# A nanobody against the HopJ type III effector protein

Target, HopJ type III effector protein: MAQELLAQLQAGTAKFSDVLAYIEARYQHTPTAFQNGAQQNAATENQGSAKVFSFAKLQGLDQAQTLSLFAEHYASVLATPEGTDHQNIRQFMQNGWDGVKFEGQALTEK

Starting nanobody, numbered sequentially along the chain: QVQLVESGGGLVQAEGSLRLSCLVSGDIGFMYSLGWYRQAPGKQREFVARIFFTGTITYADSVRGRFTISKDNSKKTLYLQMGSLQPEDTAVYYCRLLAFGNYWGQGTQVTVSS

Modelled complex:
Amino acid sequence: MAQELLAQLQAGTAKFSDVLAYIEARYQHTPTAFQNGAQQNAATENQGSAKVFSFAKLQGLDQAQTLSLFAEHYASVLATPEGTDHQNIRQFMQNGWDGVKFEGQALTEK
Amino acid sequence: QVQLVESGGGLVQAEGSLRLSCLVSGDIGFMYSLGWYRQAPGKQREFVARIFFTGTITYADSVRGRFTISKDNSKKTLYLQMGSLQPEDTAVYYCRLLAFGNYWGQGTQVTVSS
């Protein structure tokens, strides 16, 4: 399921907006709060990340595959290792799936 | 299961050259940053050079024009070619991988005598 999307990301032909569109075509999103390492995300915050993490979990993706779904944003973090932006990416790099806890279901199948 | 092993350090005279290697083992994915850092006695670890998965290369100003970073994908090895070495280049040099995790080698000593 996610393998076509991952192949496009590896080829450099998909952007983060394409990842979100792929998820939104298949899932109904409900704004949902979640913890990611030290980053606390309210239901009104970072819902693009909520979609990516929820989708990746449902698809059984590992840490590396999940990070690749952030596309150019993950590349930006890799280019700025001392930076403090994109905390959901940086926290997931540090803690992986063990640091991610949702307060409900962010994605349900259409 | 990702491991970084540096080699190639040693003692060299000023104006000399040395080539460091870093063998990268394990699956690191297709998005990553590989680089070299160094730490001189009594100083903080500092950036030297890095190469991104896109091929983009960045150098610290202090080594630009003297050091060259490269990668051999078939050997899974990162290199640092160091030329025009000076006593202030004396340090422990560390290989770093930034990918889904942050990985460091154990370091290799470079000593430049005057």
């Amino acid at each position: 399921m996610a393998q076509e999307l991952l192949a496009q990301l590896q080829a450099g032909t998909a952007k983060f907006s394409d990842v979100l569109a792929y998820i939104e075509a298949r899932y109904q999103h409900t704004p949902t709060a979640f913890q990611n390492g030290a980053q606390q995300n309210a239901a009104t915050e970072n819902q693009g990340s909520a979609k990516v993490f929820s989708f990746a979990k449902l698809q059984g993706l590992d840490q590396a595959q999940t990070l690749s779904l952030f596309a150019e944003h993950y590349a930006s973090v890799l280019a700025t290792p001392e930076g403090t932006d994109h905390q959901n990416i940086r926290q997931f790099m540090q803690n992986g799936w063990d640091g991610v806890k949702f307060e409900g279901q962010a994605l349900t199948e259409k | 299961q990702v491991q970084l092993v540096e080699s190639g350090g040693g003692l060299v005279q000023a104006e000399g050259s040395l080539r460091l290697s870093c063998l990268v083992s394990g699956d690191i994915g297709f998005m990553y940053s590989l680089g070299w850092y160094r730490q001189a006695p009594g100083k903080q670890r500092e950036f030297v050079a890095r190469i991104f998965f896109t091929g983009t290369i960045t150098y610290a100003d202090s080594v630009r024009g003297r050091f060259t970073i490269s990668k051999d994908n078939s050997k899974k090895t990162l290199y640092l070619q160091m030329g025009s070495l000076q006593p202030e280049d004396t340090a422990v040099y560390y290989c770093r991988l930034l990918a889904f995790g942050n990985y460091w080698g154990q370091g290799t000593q470079v000593t430049v005598s005057s």

All structures and outcomes here come from a predictive model rather than measurement, and real binding may differ.

## CDR1 and the CDR3 region

Trial 1. Binder M31 in CDR1 rests against target S68, Y74 and A75, while binder R96 grazes target P81 and E82. What follows from M to I at position 31 with R to L at position 96?

Prediction: The modelled interface deteriorates sharply, and the starting design remains the baseline. No reliable pose emerges. A branched side chain at 31 or the lost charge at 96 could be responsible.

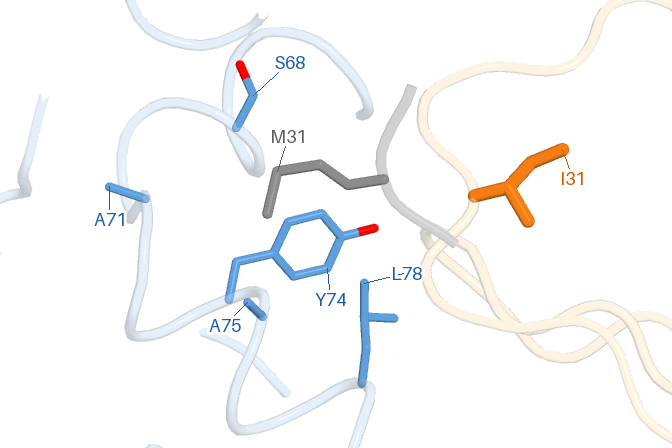
M to I at position 31, overlaid on the baseline pose near target S68, Y74 and A75, with the old side chain gray, the new one orange and target residues blue. Only one of the repeated predictions is pictured each time, with dashes for its possible hydrogen bonds; the text counts only contacts that most of the models share.

Trial 2. Binder G101 in CDR3 only brushes target M93. What does G to R at position 101 do?

Prediction: The edit is favored by the calculation and joins the baseline. R101 lies against target Q63 and hydrogen-bonds to it, probably because its long, polar side chain reaches a partner that glycine cannot.

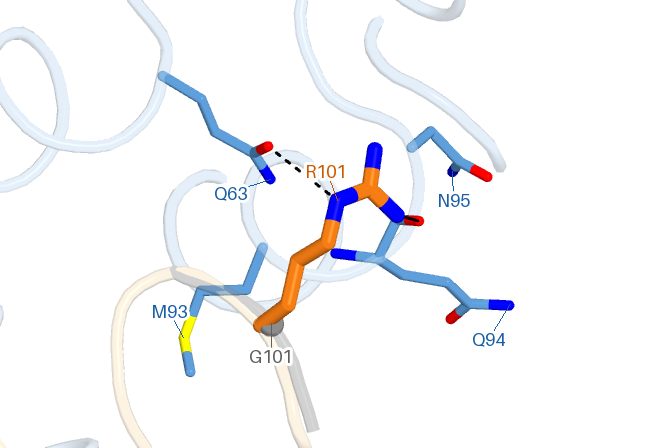
G to R at position 101, near target Q63 and M93.

Trial 3. Binder L98 contacts target L78, P81 and M93. Binder F100 lies against target Q63 and A64, with backbone hydrogen bonds to Q63 and Y74. How do L to I at position 98 and F to G at position 100 fare together?

Prediction: The modelled interface improves, and both edits are kept. I98 holds on to target L78, and G100 retains the backbone bond to Y74. Binder F53 gains contact with L78, while binder A99 loses its backbone bond to Y74. The loop may settle more comfortably, but the mostly reduced contacts do not explain the gain, and neither edit can be credited alone.

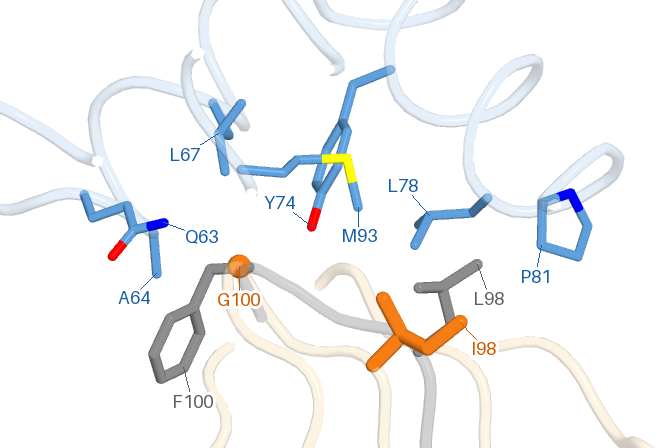
L to I at position 98 and F to G at position 100, near target Q63, Y74 and L78.

## Around target Q10, S68 and Y74

Trial 4. Binder M31 sits against target S68, Y74 and A75. What is the effect of M to F at position 31?

Prediction: This edit is strongly disfavored by the calculation and is dropped. The model cannot place the binder with confidence, suggesting that a rigid ring fits poorly where flexible methionine can bend.

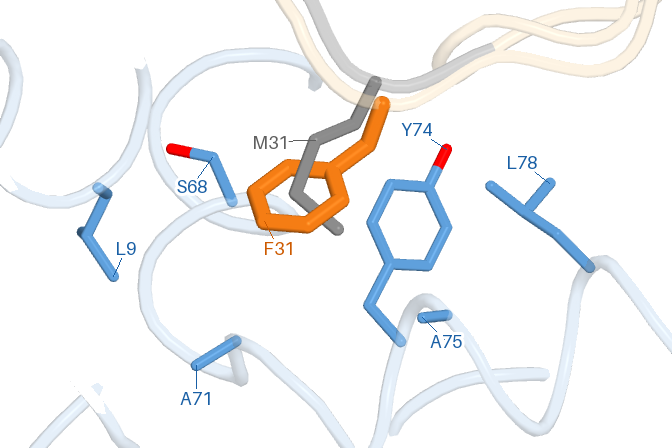
M to F at position 31, near target S68, Y74 and A75.

Trial 5. Binder F30 in CDR1 covers target L9, Q10 and S68, and binder G100 bonds through its backbone to target Y74. What comes of F to Q at position 30 with G to Y at position 100?

Prediction: The pair is predicted to destabilize the complex severely, so the baseline stands. No dependable pose is found. Glutamine may cover L9 poorly, or tyrosine may crowd CDR3.

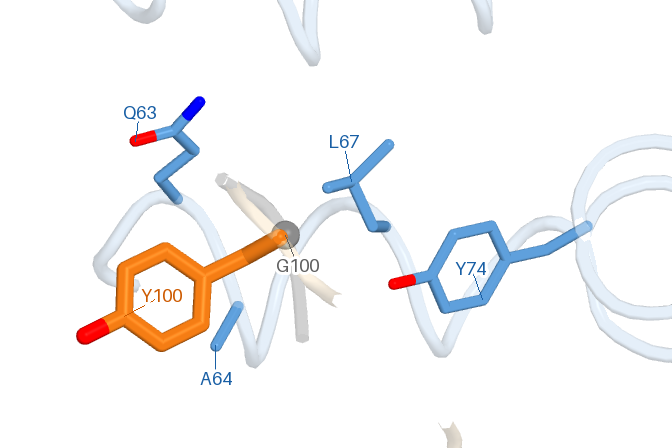
G to Y at position 100, near target Q63, A64 and Y74.

Trial 6. Binder F30 touches target L9, Q10 and S68, whereas binder R101 only skims target Q63 and M93 in the current model. How about F to N at position 30 with R to Y at position 101?

Prediction: The modelled interface deteriorates greatly, and neither edit is kept. The binder's placement becomes uncertain. Losing the nonpolar ring at 30 is a plausible cause, though the edit at 101 may contribute.

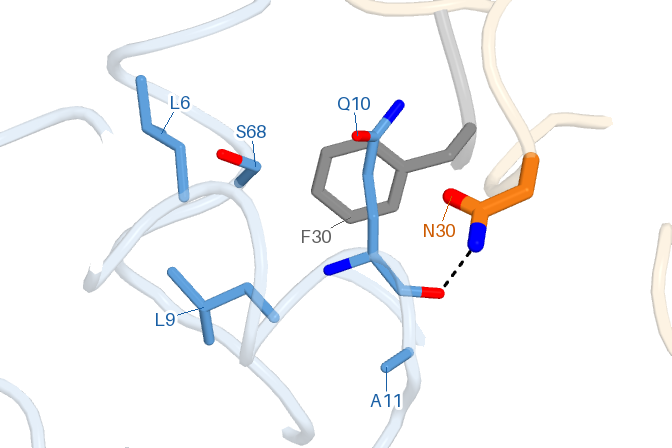
F to N at position 30, near target L9, Q10 and S68.

Trial 7. Binder F52 in CDR2 meets target L78 and A79, and binder A99 lightly touches target A64 and Y74. What happens with F to Y at position 52 and A to V at position 99?

Prediction: The calculation strongly disfavors the pair, which is discarded. It yields no trustworthy pose. Both side chains grow, so crowding at either site could be the reason.

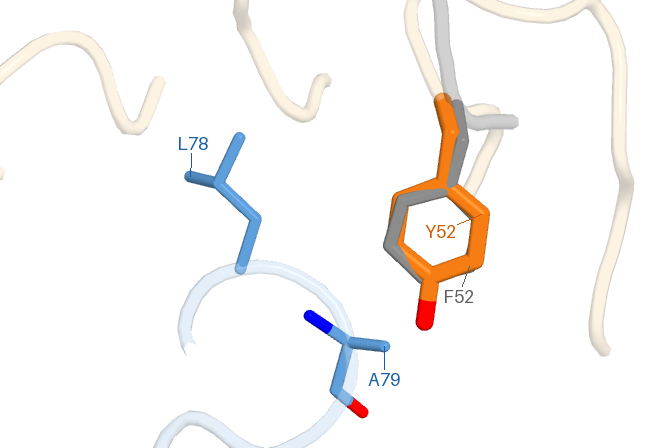
F to Y at position 52, near target L78 and A79.

Trial 8. Binder M31 contacts target S68, Y74 and A75, while binder A99 grazes target A64 and Y74. How does the model respond to M to Y at position 31 with A to I at position 99?

Prediction: A large destabilization is expected, and the baseline is unchanged. Again there is no clear pose. The result echoes phenylalanine at 31, although added bulk at 99 could also matter.

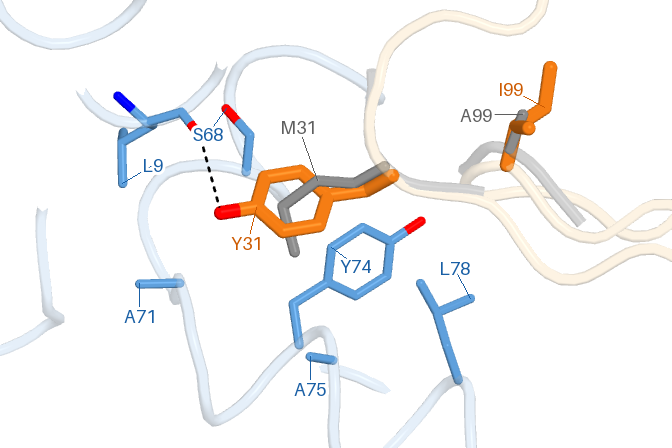
M to Y at position 31, near target S68, Y74 and A75, in the variant that also carries A to I at position 99.

Trial 9. Binder F30 lies across target L9, Q10 and S68. What does F to W at position 30 bring?

Prediction: The modelled interface is essentially unchanged, and the baseline keeps F30. Tryptophan touches the same target residues, so this site seems to accept a larger aromatic ring without rewarding it.

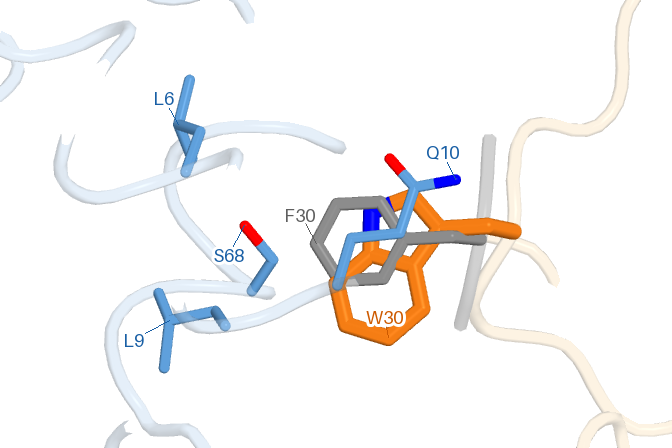
F to W at position 30, near target L9, Q10 and S68.

## CDR2 and CDR1 against the target helices

Trial 10. Binder F52 rests on target L78 and A79. What results from F to L at position 52?

Prediction: The modelled interface improves greatly, and L52 enters the baseline. Leucine keeps the same partners, while binder S33 now meets target L78 and binder R50 hydrogen-bonds to the backbone of target A79. The smaller nonpolar side chain probably lets its neighbors draw closer to the target.

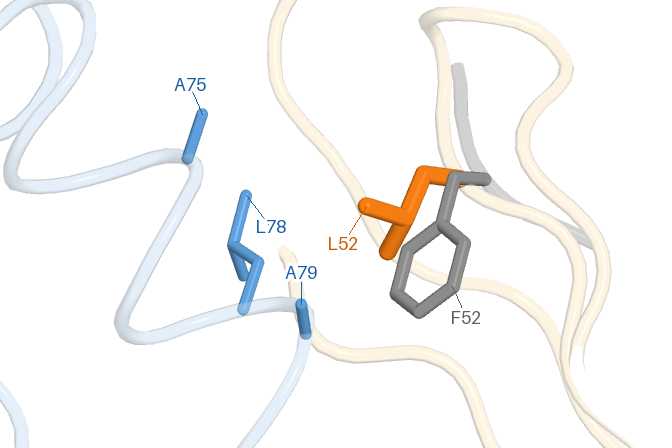
F to L at position 52, near target A75, L78 and A79.

Trial 11. Binder F30 contacts target L9, Q10 and S68. How does F to L at position 30 fare?

Prediction: The edit is predicted to destabilize the complex markedly and is not kept. L30 reaches only target Q10, and binder M31 loses target A75. Nonpolar character alone appears insufficient here, since a broad ring may be needed to span the site and steady M31.

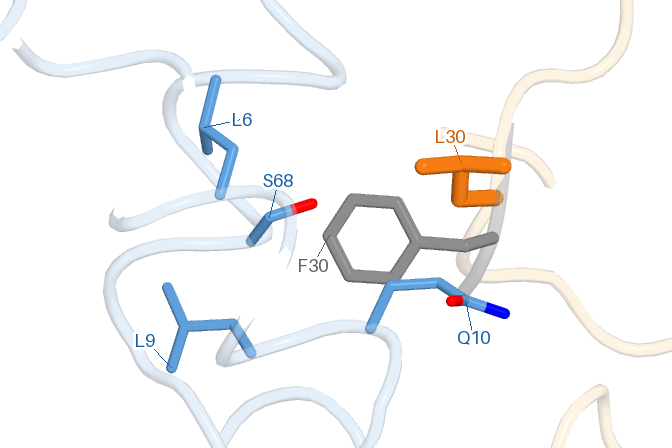
F to L at position 30, near target L9, Q10 and S68.

Trial 12. Binder F53 in CDR2 lies against target A75 and L78. What follows from F to V at position 53?

Prediction: The calculation disfavors this edit, so F53 stays. Valine makes no consistent contact with the target and is probably too short to reach this nonpolar patch.

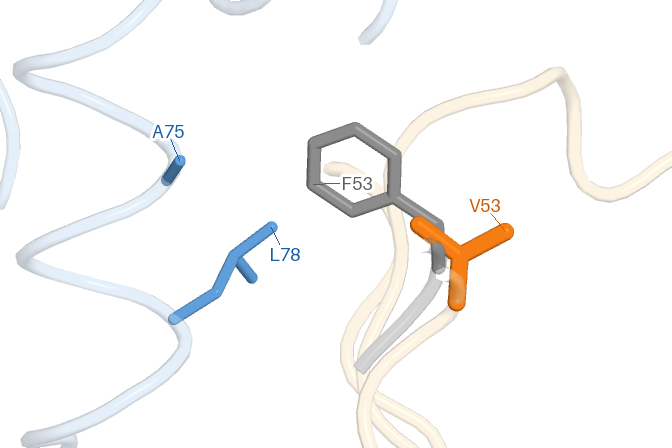
F to V at position 53, near target A75 and L78.

## CDR3 and the neighboring loops

Trial 13. Binder F30 covers target L9, Q10 and S68, and binder A99 brushes target A64 and Y74. What is the effect of F to G at position 30 with A to G at position 99?

Prediction: The modelled interface deteriorates badly, and both edits are dropped. G30 only grazes target Q10, and G99 only grazes Y74. Binder R50 gains side-by-side contact with target A79, but binder M31 loses A75. That loss also accompanied leucine at 30, which points toward the missing ring without clearing G99.

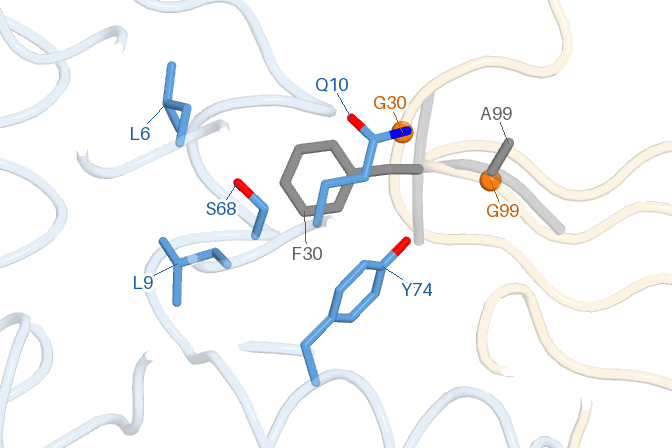
F to G at position 30 and A to G at position 99, near target L9, Q10, S68 and Y74.

Trial 14. Binder L52 touches target L78 and A79, and binder I98 now touches target L78 and P81. What happens with L to F at position 52 and I to L at position 98?

Prediction: Restoring these starting residues is strongly disfavored, and the baseline holds. F52 keeps the same partners and L98 adds target M93, but binder R50 loses its hydrogen bond to target A79. This fits the idea that a ring at 52 holds R50 away, although the share due to 98 is unknown.

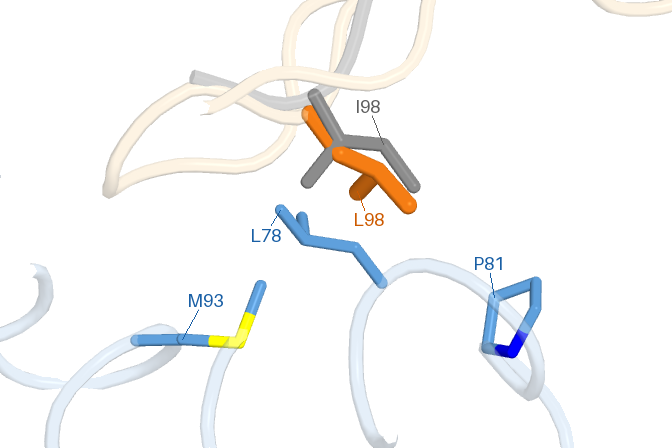
I to L at position 98, near target L78, P81 and M93.

Trial 15. Binder F30 sits on target L9, Q10 and S68, while the backbone of binder G100 bonds to target Y74. What comes of F to G at position 30 with G to F at position 100?

Prediction: The pair is expected to destabilize the complex greatly and is set aside. F100 keeps the Y74 bond and contacts target Q63 and A64. Binder A99 regains its backbone bond to Y74, and binder R50 settles against target A79. However, G30 just skims target Q10, and binder M31 loses A75. The added contacts apparently cannot offset the losses in CDR1.

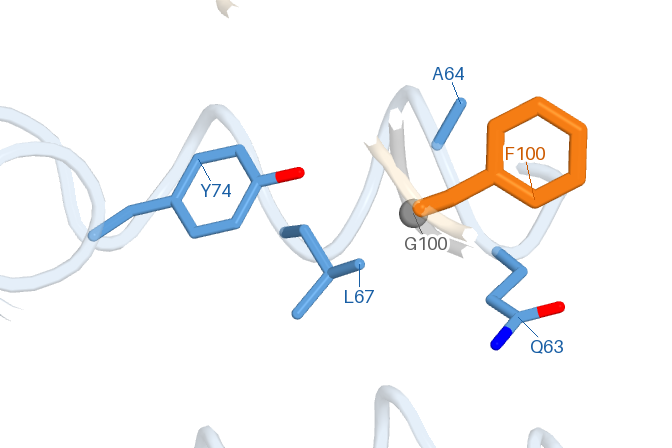
G to F at position 100, near target Q63, A64 and Y74.

Trial 16. Binder A99 makes faint contact with target A64 and Y74. What does A to S at position 99 do?

Prediction: The calculation is about neutral, and A99 is retained. Serine brushes the same residues, suggesting that a small side chain fits here with or without a hydroxyl.

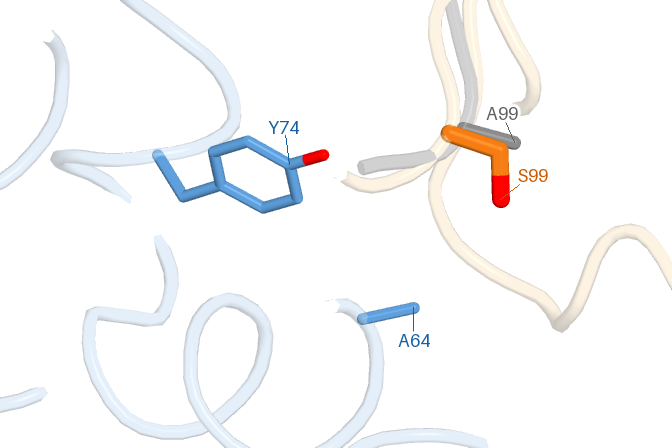
A to S at position 99, near target A64 and Y74.

Trial 17. Binder M31 rests against target S68, Y74 and A75. How does M to I at position 31 fare alone?

Prediction: The modelled interface deteriorates sharply, and M31 stays. No reliable pose forms, so this edit is damaging even without the change at 96. Isoleucine branches close to the backbone and, like the aromatic rings, probably cannot follow methionine's slender shape.

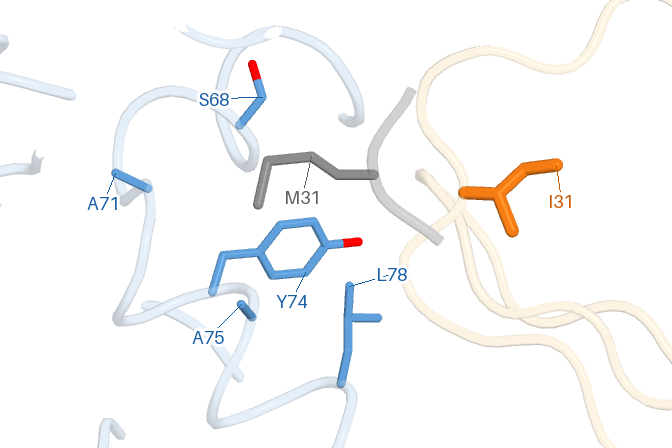
M to I at position 31, overlaid on the baseline pose near target S68, Y74 and A75.

## The whole interface

The best design carries F to L at position 52, L to I at position 98, F to G at position 100 and G to R at position 101. Its interface is modelled with confidence, and the calculation favors it far above the start.

Final nanobody: QVQLVESGGGLVQAEGSLRLSCLVSGDIGFMYSLGWYRQAPGKQREFVARILFTGTITYADSVRGRFTISKDNSKKTLYLQMGSLQPEDTAVYYCRLIAGRNYWGQGTQVTVSS

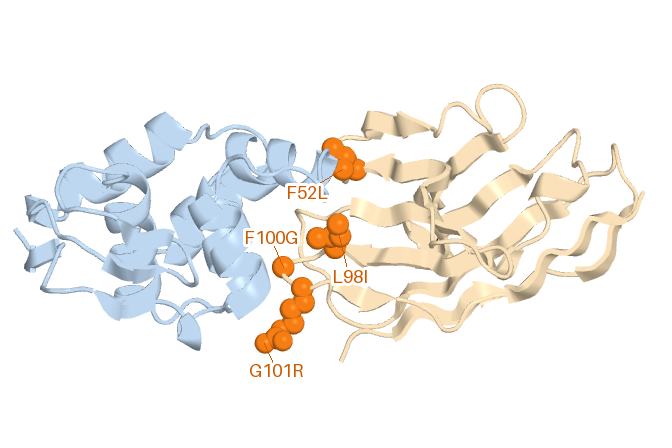
The final complex, with the target pale blue, the binder pale orange and side chains that differ from the start as orange spheres.

The predictions favor a binder that covers a largely helical surface with closely fitted nonpolar side chains. In CDR1, they call for an aromatic F or W at 30 over target L9, Q10 and S68, and flexible methionine at 31 against S68, Y74 and A75. Target L78 is a hub for binder S33, L52, F53 and I98. Leucine at 52 appears to let binder R50 bond to the backbone of target A79, while 53 needs the reach of a large side chain.

In CDR3, the favored combination is I98, a small residue at 99, G100 with its backbone bond to target Y74, and R101 reaching target Q63. The predictions argue against smaller residues at 30 and 53, branched or aromatic ones at 31, and a ring at 52. Bulk at 99 and polar residues at 30 are also suspect, though they appear only in paired edits.